# Editing a nanobody against a TPR-like protein

The target is a TPR-like protein from leotiomyceta.

Target sequence: GAEHTSTLDTVNNLGNLYSNQGKMAEAEEMYVRALRGKEKAWGAEHTSTLATVNNLGSLYKIQGKLAEAEVMYLRALRGYEKLSWASPTRIESLKESLLSVRQQL

Starting nanobody, numbered sequentially along the chain: EVQLVESGGGVVQPGGSLRLSCAASGFTIEDYFLYWYRQAAGIERELIASIDPDGTATYVDSVKGRFTISRDNSENTMYLQMNSLRAEDTGLYYCAAIDPYTIIIKRYWGQGTLVTVSS

Folding the sequences together gives this model.
């Protein structure tokens, strides 16, 4: 079903595709669906869940929804910072994204 | 029921100070993003300051150095200290809150408190 783990990654990737096509409403629907399923399957702090949170942040930024982008980016950043094995590159990228959004608020 | 109630608005002379309060009920502010917005007559409501759950504050250029946003989780209240007030600071001030853990982001608003800067 839609909440199966491999299906959830596919749904997230469809979100990416729609976003690249400029189909913002369709992208959001896919990311929200993936996020809901990933939170149920693995919880709010799992790396796969946080990756979808990050994607929503980027989508909100593209739409000019800067406060919503800030919320998603900080949520993802705080989640990754709690993981001792989290990628330093991912954390640095999120810090840059958060700074960029905050400068435009 | 989630509610935000602003207070502390009033009439003040240019160069004066005011402290606005935003009291929250129906939720605890600890994990929320909190915001102050300002709406001058005939203008859209604009974000002027934010404070995240960790206490990190962000300001627009027009208020930076003059306004200070803060939170007091034990009193479930957010504040805006406004110093060196100018006529252009006149407007209706709103607090807002966002719960970061909802899947669809929802912004909660207060009803506003009026600040008038005039001689």
């Amino acid at each position: 079903g839609a909440e199966h783990t491999s299906t959830l990654d596919t749904v997230n990737n469809l979100g990416n595709l729609y976003s690249n096509q400029g189909k913002m409403a369709e992208a959001e629907e896919m990311y929200v669906r993936a996020l809901r399923g990933k939170e149920k399957a693995w919880g709010a702090e799992h790396t796969s869940t946080l990756a979808t949170v990050n994607n929503l942040g980027s989508l909100y930024k593209i739409q000019g929804k800067l406060a919503e982008a800030e919320v998603m980016y900080l949520r993802a950043l705080r989640g990754y910072e709690k993981l001792s094995w989290a990628s330093p590159t991912r954390i640095e990228s999120l810090k840059e994204s958060l700074l960029s959004v905050r400068q435009q608020l | 029921e989630v509610q935000l109630v602003e207070s502390g608005g009033g009439v003040v002379q240019p160069g004066g100070s005011l402290r606005l309060s935003c009291a929250a009920s129906g939720f605890t502010i600890e994990d929320y993003f909190l915001y102050w917005y300002r709406q001058a007559a005939g203008i859209e409501r604009e974000l002027i300051a934010s404070i995240d759950p960790d206490g990190t504050a962000t300001y627009v250029d027009s208020v930076k150095g003059r306004f200070t946003i803060s939170r007091d989780n034990s009193e479930n209240t957010m504040y805006l200290q406004m110093n060196s007030l100018r006529a252009e600071d006149t407007g209706l001030y709103y607090c807002a809150a966002i719960d970061p853990y909802t899947i669809i982001i929802k912004r909660y608003w207060g009803q506003g408190t009026l600040v008038t800067v005039s001689s």

All structures and effects of edits described here are computational predictions, not measurements.

## 1. Ile104→Arg

Binder Ile104, in CDR3, only grazes target Val32. Ile104→Arg: keep or toss?

Keep; predicted binding improves greatly. The arginine forms salt bridges with target Glu28 and Glu29 and rests against Val32. Pairing with these acids probably outweighs repulsion from the target's nearby Arg36. This candidate becomes the template, the design on which further edits are made.

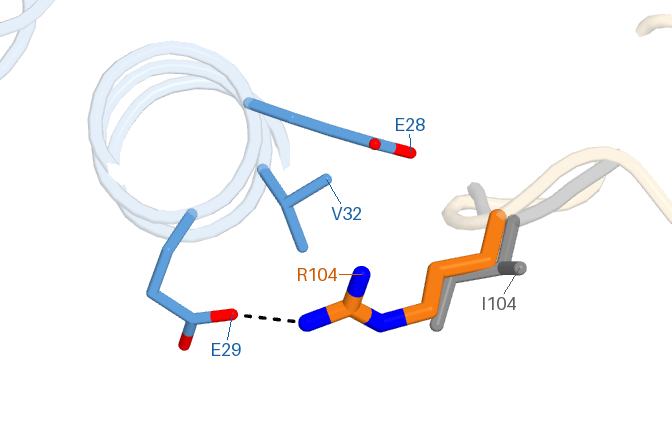
Ile104→Arg, with the old side chain in gray, the new one in orange, and target Glu28, Glu29 and Val32 in blue. Each close-up shows one of several predicted models, with close polar atoms joined by dashes; some don't hold up in repeat predictions, and the text doesn't count them.

## 2. Tyr101→Trp

CDR3's Tyr101 lies against target Arg75. What is the predicted binding outcome of Tyr101→Trp?

No meaningful shift. The larger ring keeps that contact and reaches target Ala44 and Glu45, but the extra surface seems to add little. The template keeps tyrosine.

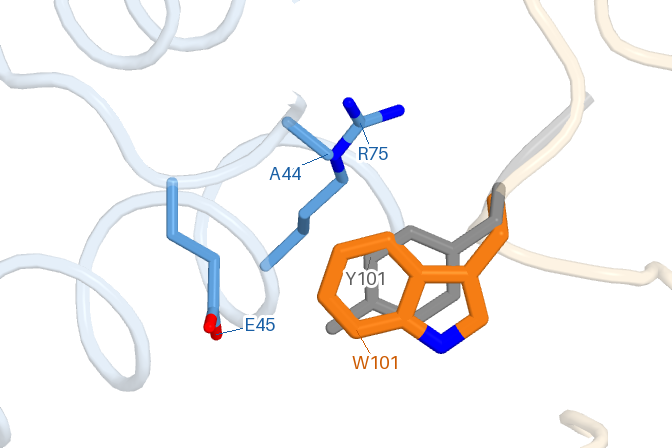
Tyr101→Trp beside target Ala44, Glu45 and Arg75.

## 3. Asp52→Gln

In CDR2, Asp52 touches target Leu74 and forms a salt bridge with Arg102. Would Asp52→Gln hurt the binder's grip?

Yes, predicted binding weakens sharply, and the nanobody can no longer be placed reliably on the target. Glutamine is neutral and longer, so losing the charge pair is a likely cause, perhaps along with a poorer fit.

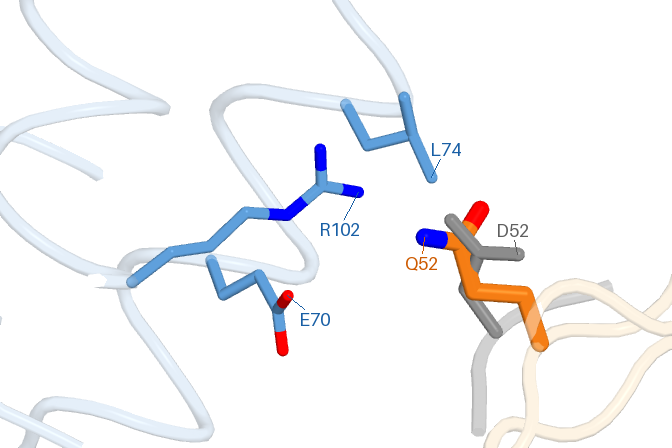
Asp52→Gln with target Glu70, Leu74 and Arg102.

## 4. Ser50→Thr + Arg107→Gly

CDR2's Ser50 brushes target Glu70 and Leu105, while CDR3's Arg107 forms a salt bridge with target Glu68. Tighter or looser binding after this pair of edits?

Much looser, the prediction says. Threonine makes the same faint contacts as serine, glycine has no stable partner, and binder Ile103 slips off target Leu35. The missing salt bridge is the natural suspect, though neither edit is tested alone.

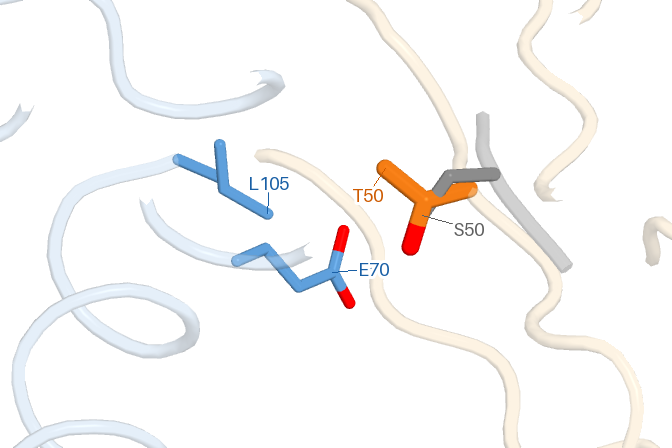
Ser50→Thr near target Glu70 and Leu105.

## 5. Pro100→Tyr

The backbone of CDR3's Pro100 hydrogen-bonds to target Arg75. Does Pro100→Tyr leave binding intact?

Yes, predicted binding is essentially untouched. Tyrosine lies across target Leu74, Arg75 and Arg78. Binder Thr102 picks up a backbone hydrogen bond to that same Arg75, while binder Tyr101 loses its packing there. The gains and losses may cancel, and the template stays as it is.

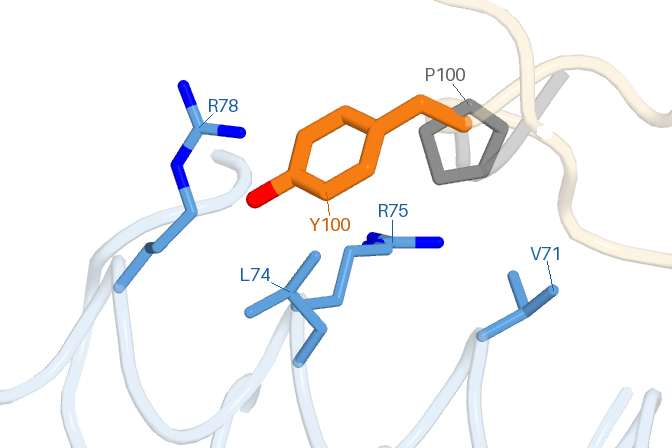
Pro100→Tyr with target Val71, Leu74, Arg75 and Arg78.

## 6. Ser50→Gly + Asp99→Glu

Binder Ser50 skims target Glu70 and Leu105, and CDR3's Asp99 has no lasting contact with the target. Ser50→Gly + Asp99→Glu: keep or toss?

Keep; modelled binding improves, and both edits join the template. Neither new residue holds the target directly. Elsewhere, binder Tyr35 gains hydrogen bonds to target Glu70 and the Ala67 backbone, binder Val60 meets target Leu105, and binder Pro100 loses its bond to target Arg75. The benefit looks indirect, perhaps a resettling of the loops, and cannot be assigned to either edit.

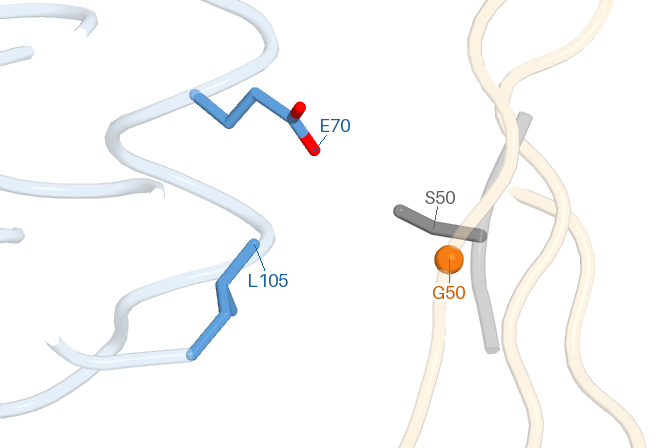
Ser50→Gly near target Glu70 and Leu105.

## 7. Tyr35→Met

CDR1's Tyr35 sits against target Ala67 and hydrogen-bonds to its backbone and to Glu70. What does Tyr35→Met do to predicted binding?

It brings a large reduction, leaving no trustworthy bound arrangement. Flexible methionine has neither the flat ring nor the hydroxyl, and either loss could matter.

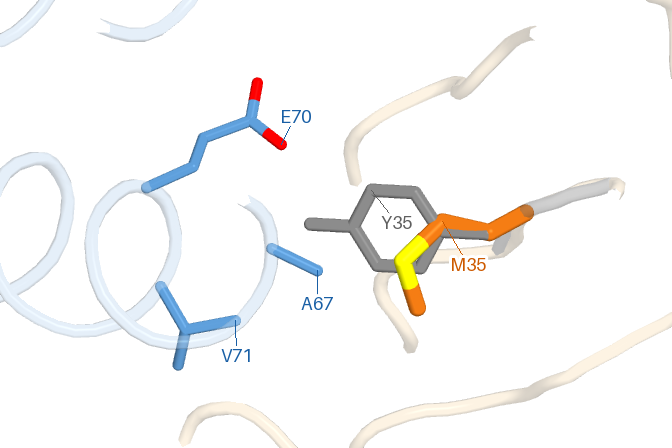
Tyr35→Met, laid onto the template's pose, with target Ala67, Glu70 and Val71.

## 8. Arg104→His

In the current template, binder Arg104 pairs with target Glu29 and leans on Val32, close to the positive Arg36. Would Arg104→His hurt the binder's grip?

Yes, it is expected to weaken binding. Histidine still touches target Val32 and hydrogen-bonds to Arg36, but the salt bridge disappears and binder Ile105 leaves target Val71. A shorter, mostly neutral side chain apparently cannot replace the charge pair.

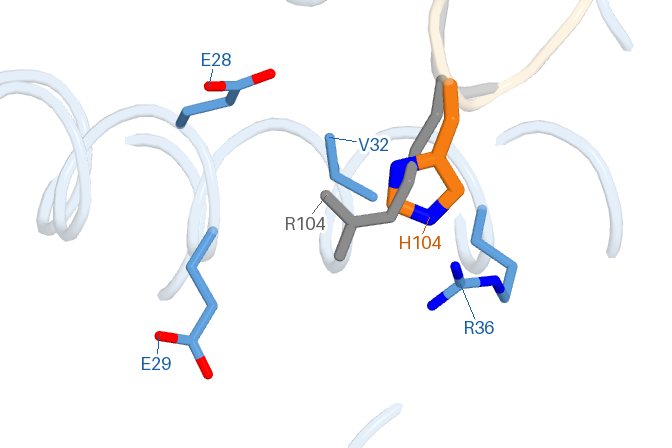
Arg104→His among target Glu28, Glu29, Val32 and Arg36.

## 9. Thr56→Glu + Arg104→Ile

CDR2's Thr56 rests on target Arg102, and binder Arg104 engages target Glu29 and Val32. Tighter or looser after Thr56→Glu + Arg104→Ile?

Looser, by prediction. Despite its opposite charge, the glutamate scarcely meets target Arg102, and the isoleucine only grazes target Val32 and Arg36. Undoing the first candidate's gain probably contributes, while the glutamate's own effect is unclear.

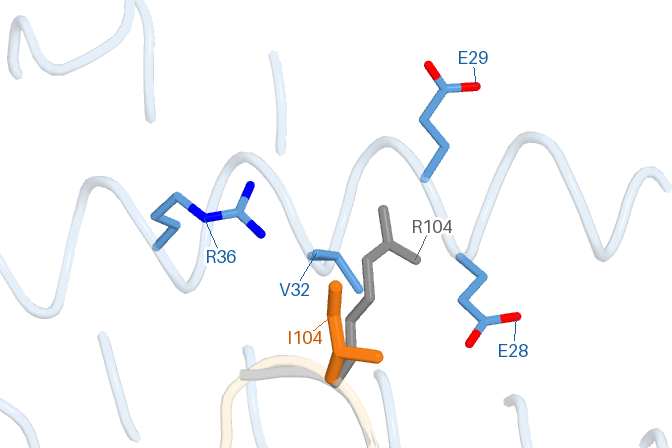
Arg104→Ile among target Glu28, Glu29, Val32 and Arg36.

## 10. Arg104→Leu + Ile105→Pro

Binder Arg104 bridges to target Glu29, and its CDR3 neighbor Ile105 nestles among target Tyr60, Glu68, Val71 and Met72. Do these two edits leave binding intact?

No, they severely impair predicted binding. Leucine touches target Glu28 and Val32 without a salt bridge, and proline retains only target Tyr60 and Met72. Binder Ile98 gains target Glu68, while binder Thr56 loses target Arg102. Lost charge, thinner packing and proline's backbone constraint may all contribute.

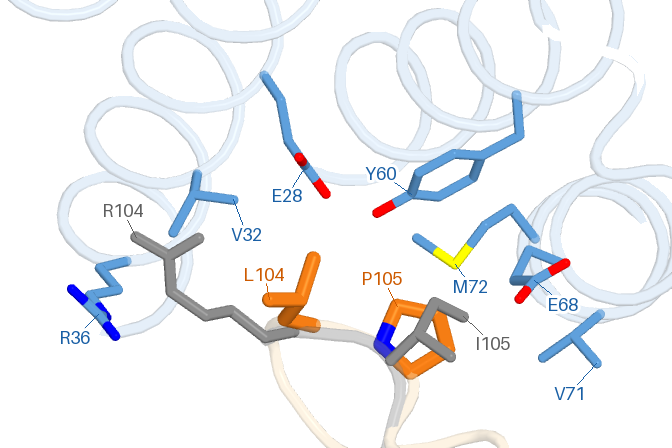
Arg104→Leu + Ile105→Pro with target Glu28, Val32, Arg36, Tyr60, Glu68, Val71 and Met72.

## 11. Ile105→Val

Binder Ile105 spans target Tyr60, Glu68, Val71 and Met72. Ile105→Val: keep or toss?

Toss; computed binding worsens. One carbon smaller, valine still meets target Tyr60 and Glu68 but misses Val71 and Met72, which suggests that it underfills this largely hydrophobic patch.

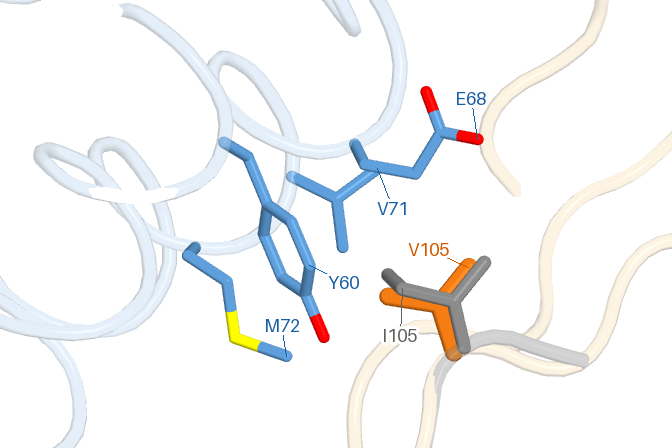
Ile105→Val against target Tyr60, Glu68, Val71 and Met72.

## 12. Ile105→Leu

The template's Ile105 still contacts target Tyr60, Glu68, Val71 and Met72. What is the predicted binding outcome of Ile105→Leu?

No real change, so isoleucine stays. Leucine gives up target Tyr60 but holds the others, and binder Pro100 regains its backbone bond to target Arg75. Set beside valine, this hints that reaching target Val71 and Met72 matters more than touching Tyr60.

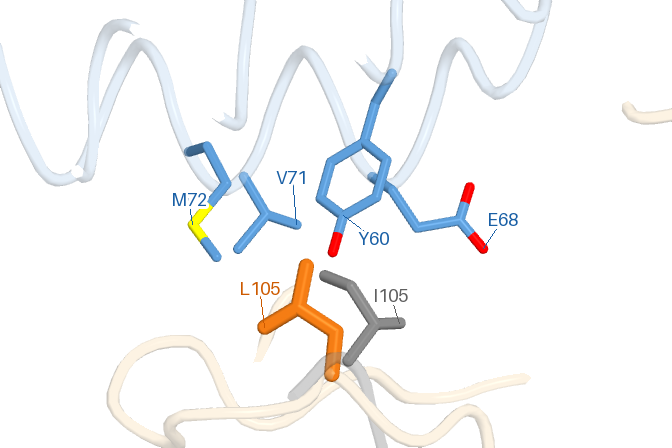
Ile105→Leu against target Tyr60, Glu68, Val71 and Met72.

## 13. Thr58→Tyr + Thr102→Glu

CDR2's Thr58 lies against target Arg102 and Leu105, and CDR3's Thr102 makes a backbone hydrogen bond to target Arg75. Would this candidate hurt the binder's grip?

Yes, modelled binding falls steeply. Tyrosine keeps the old contacts and adds packing and a hydrogen bond with target Glu70. However, the glutamate loses the backbone bond and merely brushes target Met72 and Arg75, while binder Thr56 leaves target Arg102. The disruption seems to outweigh the additions, and either edit could be responsible.

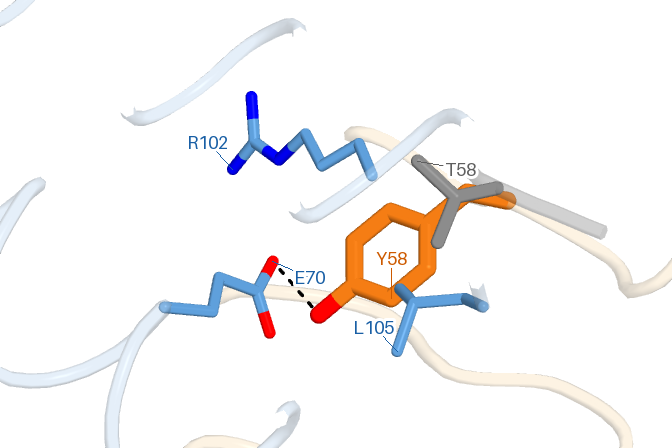
Thr58→Tyr beside target Glu70, Arg102 and Leu105.

## 14. Thr56→Asp + Ile105→Val

Binder Thr56 contacts target Arg102, and binder Ile105 covers target Tyr60, Glu68, Val71 and Met72. Tighter or looser after Thr56→Asp + Ile105→Val?

Predicted binding is looser. Aspartate hardly reaches the arginine, and valine again misses target Val71 and Met72. Valine alone causes a comparable setback, so it may explain this one, with no sign of rescue by the acid.

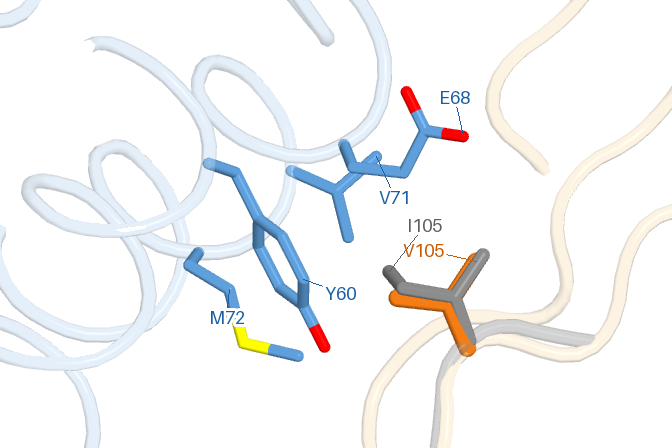
Ile105→Val with target Tyr60, Glu68, Val71 and Met72.

## 15. Ile103→Leu + Arg104→Phe

CDR3's Ile103 lies along target Val32, Leu35, Arg36 and Glu39, and binder Arg104 pairs with target Glu29. Does Ile103→Leu + Arg104→Phe leave binding intact?

No, predicted binding suffers badly. Leucine keeps only target Leu35 and Arg36, and phenylalanine only Val32. Binder Thr56, Thr102 and Ile105 also lose their respective contacts with target Arg102, Arg75 and Val71. Removing the charge while reshaping both side chains may shift how the nanobody sits.

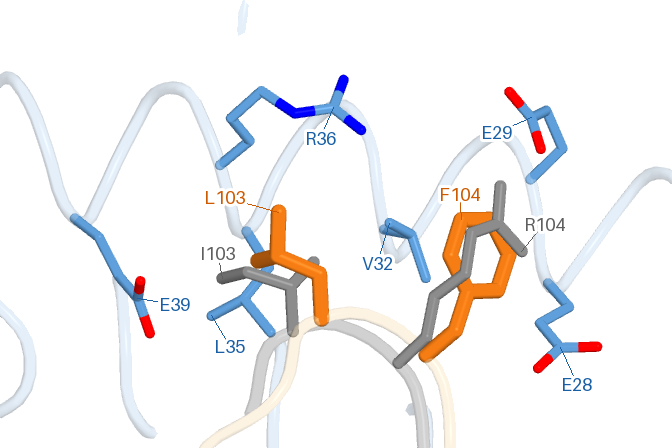
Ile103→Leu + Arg104→Phe with target Glu28, Glu29, Val32, Leu35, Arg36 and Glu39.

## 16. Pro100→Ile

In this template, CDR3's Pro100 has no persistent contact with the target. Pro100→Ile: keep or toss?

Keep; predicted binding improves, and the edit enters the template. Isoleucine settles against target Leu74, Arg75 and Arg78, and that last arginine gains a salt bridge with binder Asp31 and a hydrogen bond with binder Tyr101. These gains seem to outweigh the loss of binder Tyr35's hydrogen bonds and of framework Leu47's contact with target Leu105. Tyrosine reaches the same residues without benefit in an earlier template, so shape or the surrounding edits may make the difference.

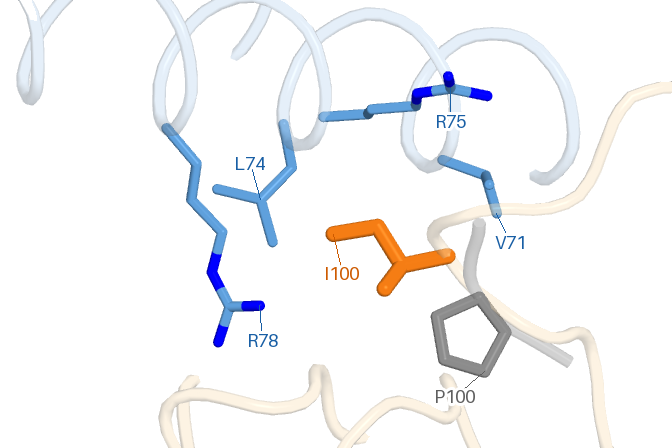
Pro100→Ile with target Val71, Leu74, Arg75 and Arg78.

## 17. Asp52→Ser + Asp54→Ala

Binder Asp52 pairs with target Arg102 and touches Leu74, near the similarly charged Glu70. Its CDR2 neighbor Asp54 pairs with target Arg78. What is the predicted binding outcome of editing both?

A large reduction, with no dependable placement of the nanobody. Neither new side chain can form a salt bridge. As with Asp52→Gln, lost charge is a plausible cause, though Asp54's share is unknown.

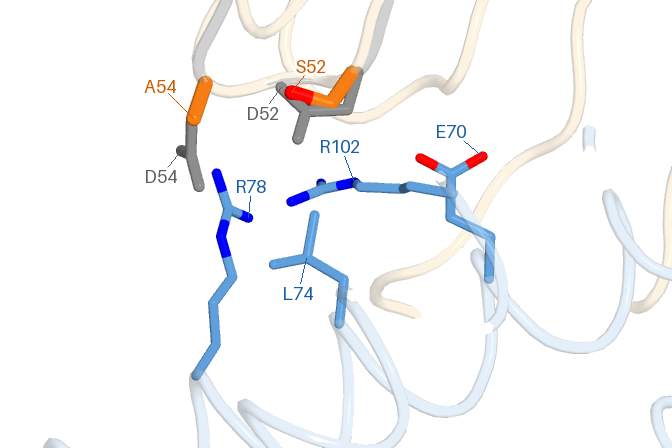
Asp52→Ser + Asp54→Ala, laid onto the template's pose, with target Glu70, Leu74, Arg78 and Arg102.

## What this target wants from a binder

The best design is candidate 16, carrying Ser50→Gly + Asp99→Glu + Pro100→Ile + Ile104→Arg. Its interface is confidently modelled, and its predicted binding is far better than the starting nanobody's.

Final sequence: EVQLVESGGGVVQPGGSLRLSCAASGFTIEDYFLYWYRQAAGIERELIAGIDPDGTATYVDSVKGRFTISRDNSENTMYLQMNSLRAEDTGLYYCAAIEIYTIRIKRYWGQGTLVTVSS

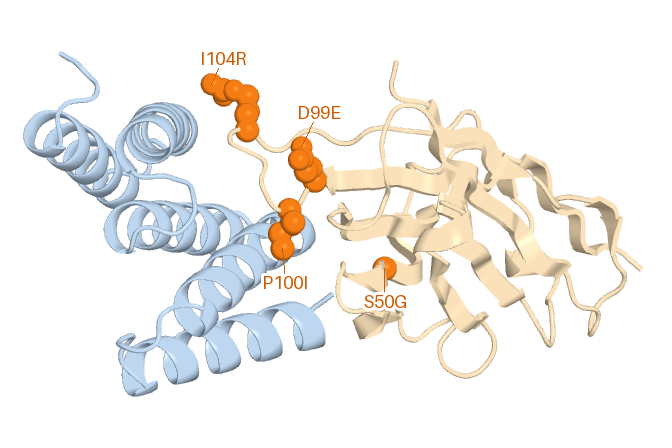
The final complex, with the target in pale blue, the binder in pale orange and side chains that differ from the start as orange spheres.

The predictions favor well-placed opposite charges along the target's helices. The clearest cases are binder Arg104 facing target Glu29 and binder Asp52 facing target Arg102. Binder Asp54 and Arg107, paired with target Arg78 and Glu68 respectively, also look worth keeping, though that evidence comes from combined edits.

They also favor hydrophobic side chains that fit: isoleucine at binder position 100, by target Leu74, and isoleucine or leucine at 105, reaching target Val71 and Met72. Binder position 35 prefers tyrosine to methionine, perhaps for its ring, since the final design does without its hydrogen bonds. Binder Phe33, Ile98 and Ile103 supply further packing, but are not tested individually.

The predictions argue against neutralizing the charged anchors or shrinking binder position 105. Acids at binder position 56 form no salt bridge, and bulkier aromatic side chains at 58, 100 or 101 add contacts without yielding a better candidate.